# Designing a minibinder against a hemerythrin-like protein

The target is a hemerythrin-like metal-binding protein from Sporomusaceae.

Target sequence: MAFFKWDEAYSTNVQEFDNDHKKLIDLFNGVYKQVFECEDLEEERALTHQTLVELLEYVKYHFTAEEELMIKFNFPQYVEHKKEHEYYIQEVNKFLEQHNEGVVALSFPTFMFLKEWITKHIMVRDKSYGKFFNDSGIN

Starting binder: SKEAYVERRIEELRRFAEERLEEFRRVVAATGDPEELKRAFEERAGRAIRMAFDVLEEAYDLGIPMKEPEARARRILREARRRMRRALA

This is the structural model for those sequences.
Amino acid sequence: MAFFKWDEAYSTNVQEFDNDHKKLIDLFNGVYKQVFECEDLEEERALTHQTLVELLEYVKYHFTAEEELMIKFNFPQYVEHKKEHEYYIQEVNKFLEQHNEGVVALSFPTFMFLKEWITKHIMVRDKSYGKFFNDSGIN
Amino acid sequence: SKEAYVERRIEELRRFAEERLEEFRRVVAATGDPEELKRAFEERAGRAIRMAFDVLEEAYDLGIPMKEPEARARRILREARRRMRRALA
């Protein structure tokens, strides 16, 4: 079941990063689906925590890969792009810490915040690097 | 009102989940094949989860407080899944 679907409008025209974005979408779908599939609240919290950690680690991996390529080719908007990456990682870490301490359950609004932010980032910031990287020989 | 709309959508979700459970019970009565039962379970549970997501997204987009709608949708789906599992016993 896919709540968040890949749309060709999300393409950056850089295949490695499109594949990373598709994987992120899959991880997002897995995180919230588990909320509905678990019958035991303690099992739900543990599995949700594990899945959020997996999501955060993949986000970090993906952002690092983008940033390394931006540095290598001297992408003009690198500083702005990295600031957005840092903001998102901080927000995901905050939710993860609060969830781990039992203060904040993964709510639907929290899931929507994470999903909508990454969608907008892909649509605005990540698309903007596509032509630049293509002109540098990266597809 | 926005709250009344979401209340109706939650009730529609409850009925939809009940219909999927009844469909699943008919599959259980018709076959003992483990692979057919697994597919039938996953298909019906998945459709109910999808509708729950749609209802919650509608409530979220309308800007109403989400705590109660989300709790109710979760209860509906968990009970439906539990009852579907009992049908396999």

All structures and binding effects described here are computed predictions, not laboratory measurements.

## The helices facing target Phe36 and Phe108

The first variant is F53Y/E70R. Phe53, on binder helix 2, rests against target Phe3, Tyr32, Phe108 and Phe111, while Glu70, on helix 3, touches target Ser107 and hydrogen-bonds to the Phe108 backbone. Predicted affinity decreases sharply, and no reliable complex emerges. Reversing the charge at 70 may disrupt that bond, but the two mutations are not separated here.

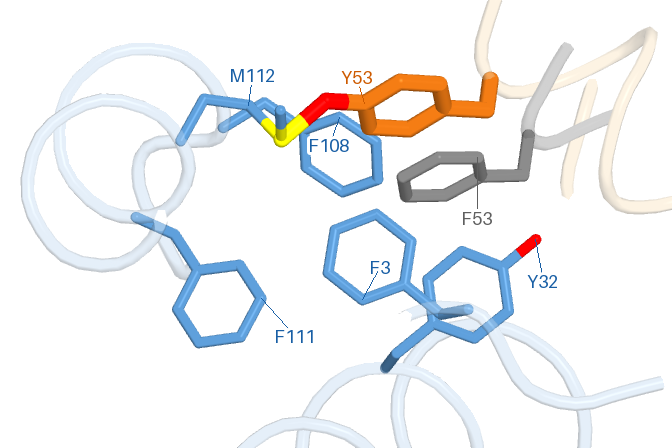
F53Y, with the old side chain gray and the new orange, among target Phe3, Tyr32, Phe108 and Phe111 in blue. In every panel, a dashed line is a polar contact in that particular model; the text follows the consensus of the predictions, so the two can differ.

L56N/E70R/R81K combines the same reversal with changes to binder Leu56, which lies against target Phe36 and Phe108, and Arg81, which bonds to the target's Glu37 backbone. It is predicted to impair binding severely. The binder cannot be placed with confidence; polar asparagine is plausibly a poor partner for aromatic rings.

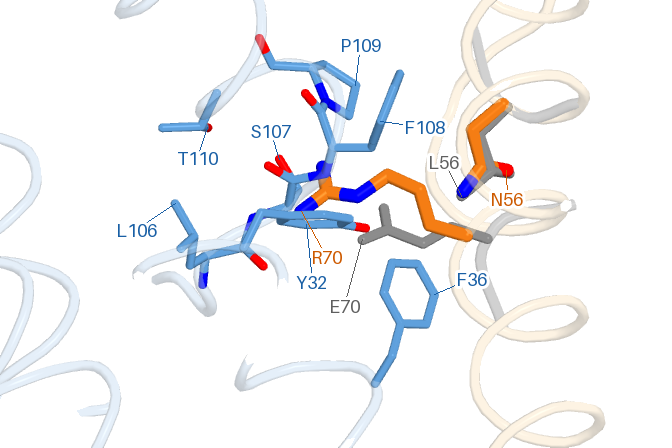
E70R and L56N, overlaid on the parent's pose near target Phe36, Ser107 and Phe108.

I49L/M66V/R78W alters binder Ile49, on target Phe3 and Phe36; Met66, on target Phe108 and Pro109; and Arg78, bonded to the target's Cys38 backbone. The variant is expected to reduce affinity. Leu49 trades Phe3 for target Lys33, Val66 falls short of Phe108, and Trp78 bonds to target Glu39 instead. Thinner packing against the aromatic rings may explain the loss.

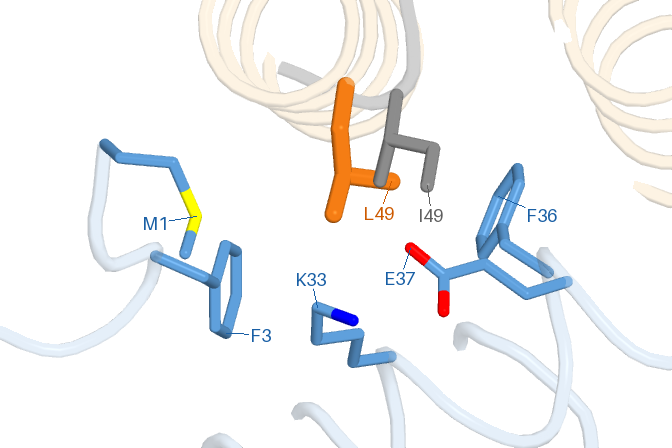
I49L beside target Phe3, Lys33 and Phe36.

## Around binder positions 56 and 60

L56I/Y60G reshapes binder Leu56 and removes the Tyr60 side chain, which covers target Phe108, Pro109 and Met112. Predicted affinity decreases greatly, leaving no dependable binding mode. Glycine probably leaves that nonpolar surface bare and may also loosen the helix.

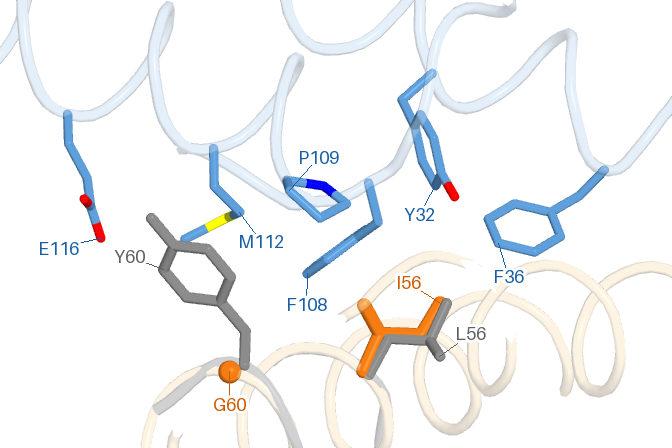
Y60G and L56I, overlaid on the parent's pose near target Phe36, Phe108, Pro109 and Met112.

Y60M/R85I replaces the same tyrosine along with binder Arg85, which forms a salt bridge with target Glu39. Predicted binding is essentially unchanged, and the starting binder remains the parent sequence. Met60 covers the same residues as tyrosine, while Ile85 makes no lasting contact. A long nonpolar chain apparently can stand in for the ring, and the bridge seems dispensable here.

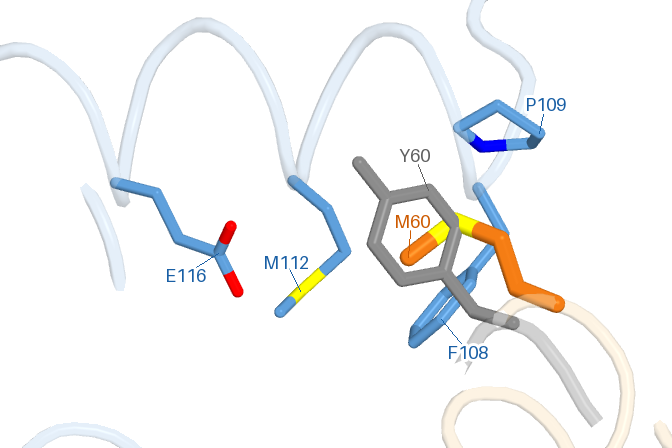
Y60M against target Phe108, Pro109 and Met112.

I49V/R74D/R85K makes conservative changes at binder positions 49 and 85 and replaces Arg74, which leans on target Phe36, pairs with Glu44 and bonds to the Leu106 backbone. It is predicted to diminish binding drastically, with no trustworthy complex. R74D is the likeliest cause, since aspartate is short and would repel Glu44.

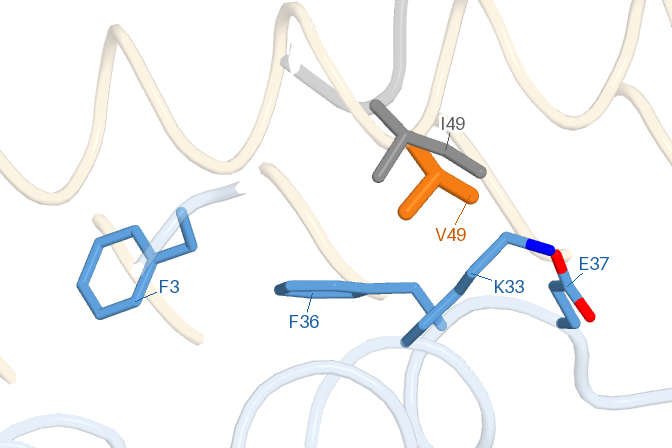
I49V near target Phe3, Lys33, Phe36 and Glu37.

L56F/R82K enlarges binder Leu56, beside target Phe36 and Phe108, and replaces Arg82, whose backbone bonds to target Glu39. Predicted affinity decreases. Phe56 additionally reaches target Tyr32, but binder Phe53 loses target Phe111, and the bond to Glu39 disappears. The extra ring may crowd its neighbor.

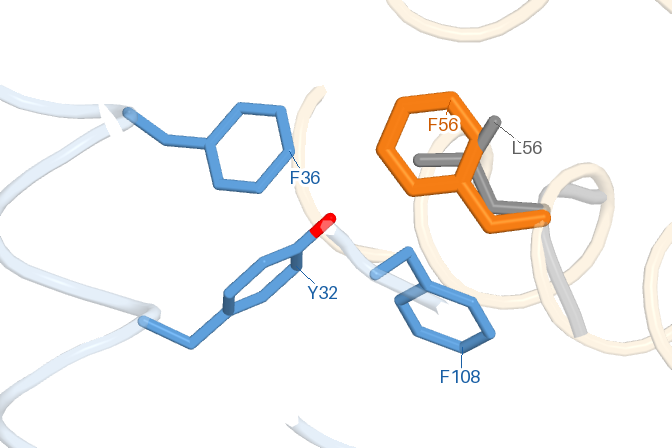
L56F among target Tyr32, Phe36 and Phe108.

## The target's aromatic patch and Leu106 edge

F53Y/L77V adds a hydroxyl to binder Phe53, among the target's aromatic rings, and shortens Leu77, which touches target Phe36. The pair is predicted to improve binding and becomes the parent sequence. Tyr53 keeps target Phe3, Phe108 and Phe111, and Val77 keeps Phe36. Binder Leu56 shifts from Phe36 to Tyr32, while binder Arg78 settles onto Phe36. This repacking may give a better fit, although neither mutation can be credited alone. It also casts suspicion on E70R in the first variant.

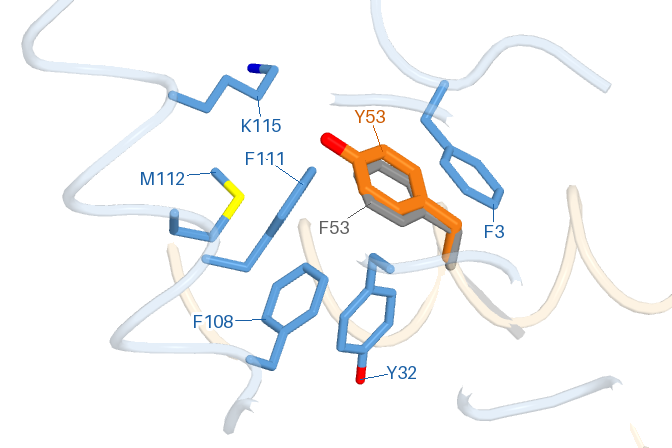
F53Y amid target Phe3, Tyr32, Phe108 and Phe111.

I49M/E70L/L88T changes binder Ile49, on target Phe3 and Phe36; Glu70, now bonded to target Tyr32 as well as the Phe108 backbone; and Leu88, which has no stable contact. Predicted affinity stays about level, so the parent sequence is kept. Met49 extends to target Lys33 and Glu37, and Leu70 meets target Leu106 and Phe108. New packing may offset the lost hydrogen bonds.

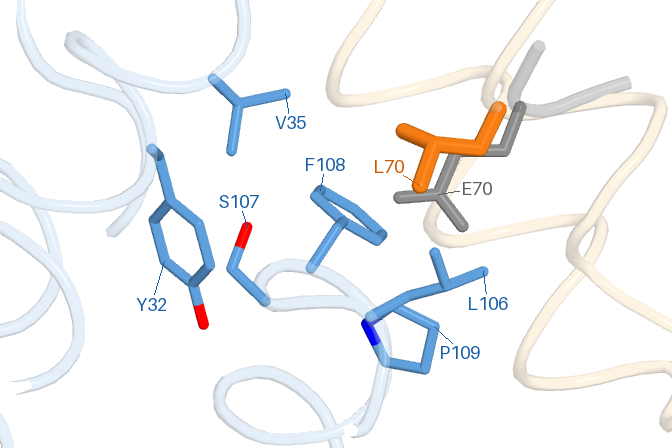
E70L near target Tyr32, Leu106 and Phe108.

K67E/E70L again removes those bonds and reverses the charge of binder Lys67, which has no regular target partner. It is expected to reduce affinity markedly. Glu67 stays unengaged, and Leu70 touches only target Phe108. Here the leucine seems to gain too little packing to repay the lost bonds.

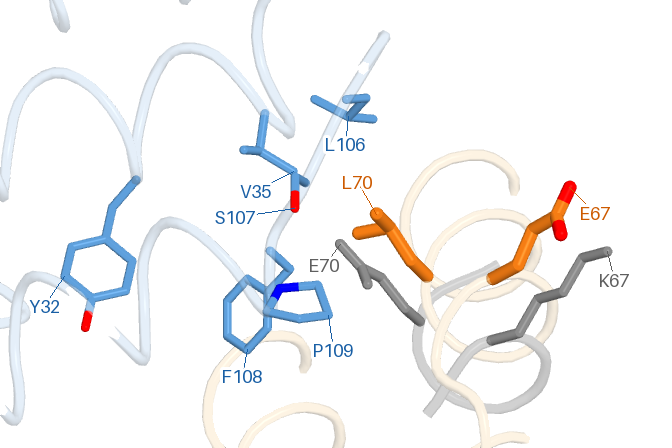
E70L and K67E near target Leu106, Ser107 and Phe108.

## Along binder helix 2

Y60K/M66V changes binder Tyr60 and Met66, both resting on target Phe108 and Pro109. It is predicted to impair binding strongly. Lys60 forms a salt bridge with target Glu116 but leaves Pro109, and Val66 loses Phe108. A charge pair appears to be poor compensation for nonpolar coverage here.

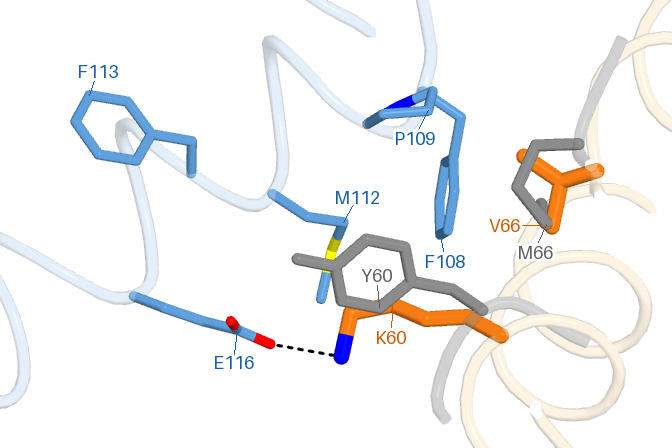
Y60K and M66V facing target Phe108, Pro109, Met112 and Glu116.

I49V/E57R trims binder Ile49, on target Phe3 and Phe36, and reverses the charge of Glu57, which only grazes target Phe108, Met112 and Lys115. Predicted affinity holds steady, and neither mutation is kept. Val49 preserves the packing and Arg57 merely brushes Phe108, so little changes at the interface. Tolerance of valine supports blaming R74D in the earlier I49V variant.

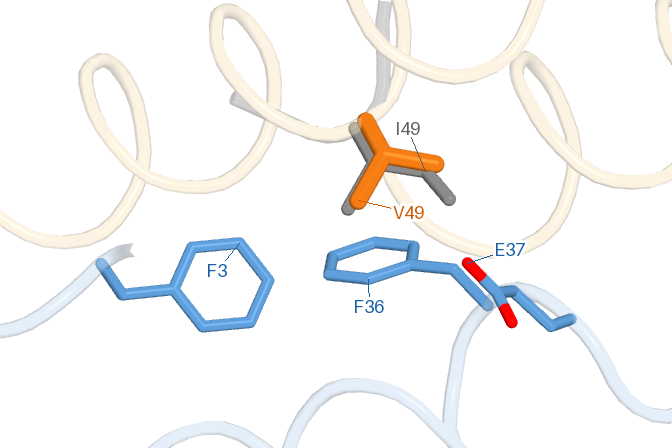
I49V beside target Phe3, Phe36 and Glu37.

Y60P/R85H replaces binder Tyr60, over target Phe108, Pro109 and Met112, and Arg85, paired with target Glu39. Predicted affinity decreases steeply, and no credible complex forms. Proline lacks a backbone amide hydrogen, so it probably distorts the helix as well as giving up coverage.

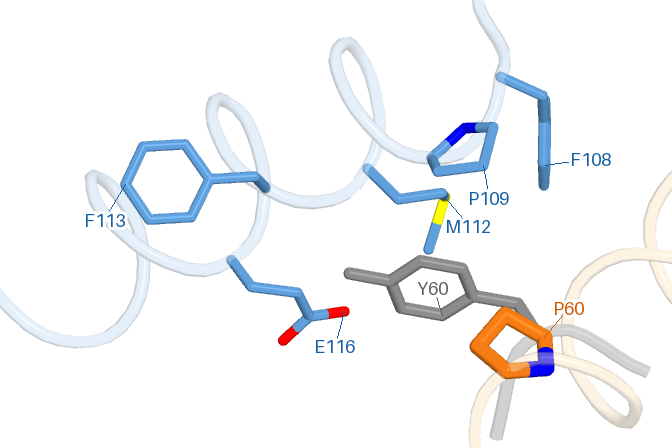
Y60P near target Phe108, Pro109 and Met112.

I49K/Y53I/P65D changes binder Ile49 and Tyr53, which share target Phe3, and Pro65, a loop residue without stable contacts. It is predicted to diminish binding. Lys49 pairs with target Glu37 but abandons Phe3, while Ile53 touches target Phe3 and Phe36 but loses Phe108 and Phe111. Lost aromatic packing likely outweighs the salt bridge.

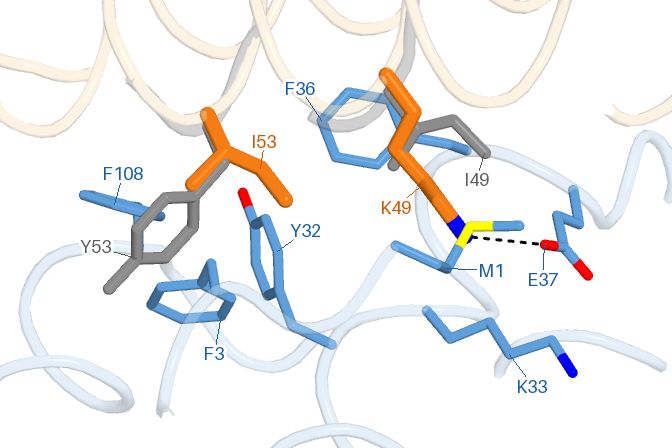
Y53I and I49K among target Phe3, Phe36, Glu37 and Phe108.

A52L/R82N enlarges binder Ala52, against target Phe36, and replaces Arg82, now only skimming target Glu39. The variant is expected to reduce affinity. Both positions keep their partners, but binder Ile49 loses target Phe3, and binder Arg50 loses target Met1 and the Ala2 backbone. Leucine's bulk may push the helix away from the target's N-terminus.

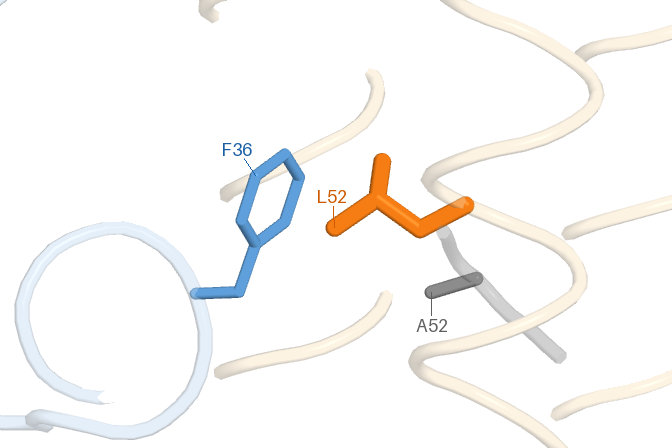
A52L against target Phe36.

I49M/K67E/E70L revisits binder Ile49, on target Phe3 and Phe36; the unengaged Lys67; and Glu70, bonded to target Tyr32 and Phe108. The combination is predicted to boost binding and is retained. Met49 spreads across target Met1, Phe3, Lys33, Phe36 and Glu37. Glu67 and Leu70 both reach target Leu106, and binder Tyr53 gains a hydrogen bond to target Lys115. Only I49M distinguishes this variant from K67E/E70L, so methionine makes the difference in this setting, perhaps by seating the binder so that Leu106 is within reach. Its benefit seems to depend on context, since I49M/E70L/L88T brings no predicted gain.

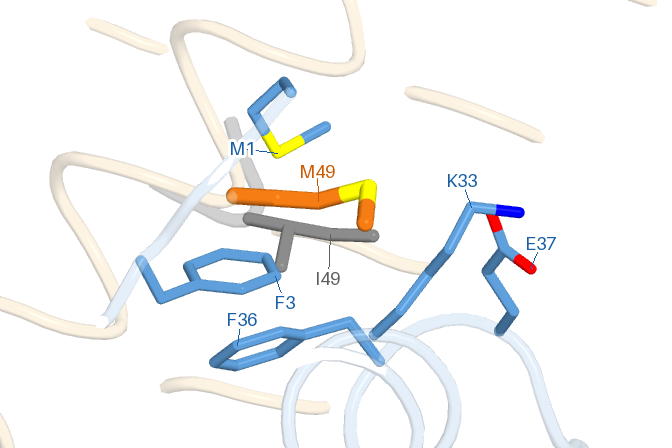
I49M among target Met1, Phe3, Lys33, Phe36 and Glu37.

## The interface as a whole

The best design carries I49M/F53Y/K67E/E70L/L77V, a set expected to enhance affinity greatly over the start.

Final binder: SKEAYVERRIEELRRFAEERLEEFRRVVAATGDPEELKRAFEERAGRAMRMAYDVLEEAYDLGIPMEEPLARARRIVREARRRMRRALA

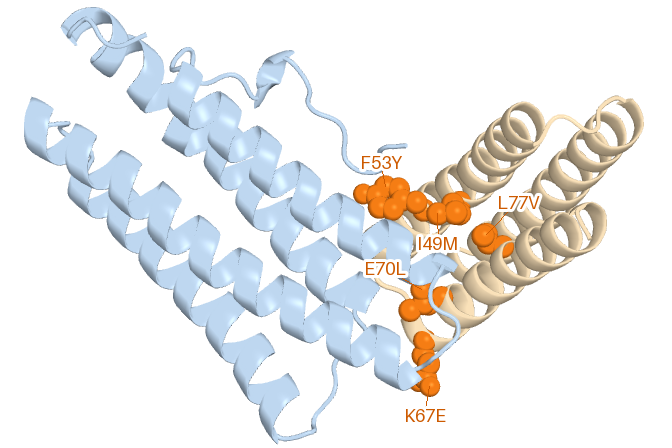
The final complex, with the target pale blue, the binder pale orange and the mutated side chains as orange spheres.

The predictions favor well-fitted nonpolar coverage of target Phe3, Tyr32, Phe36, Phe108, Pro109 and Met112. On binder helix 2, that means methionine at 49, a small residue at 52, an aromatic ring at 53, leucine at 56, and tyrosine or methionine at 60. On helix 3, they favor the reach of Met66, a compact Val77, and Arg74 paired with target Glu44. Position 70 suits either a hydrogen-bonding glutamate or, in the best design, leucine accompanied by Met49 and Glu67. Binder Arg78, Arg81, Arg82 and Arg85 line the acidic rim at target Glu37 and Glu39, though Arg85 appears replaceable.

Because mutations come in groups, the warnings are inferences. The predictions disfavor glycine or proline at 60, arginine at 70, aspartate at 74, extra bulk at 52 or 56, and salt bridges gained at the cost of nonpolar packing.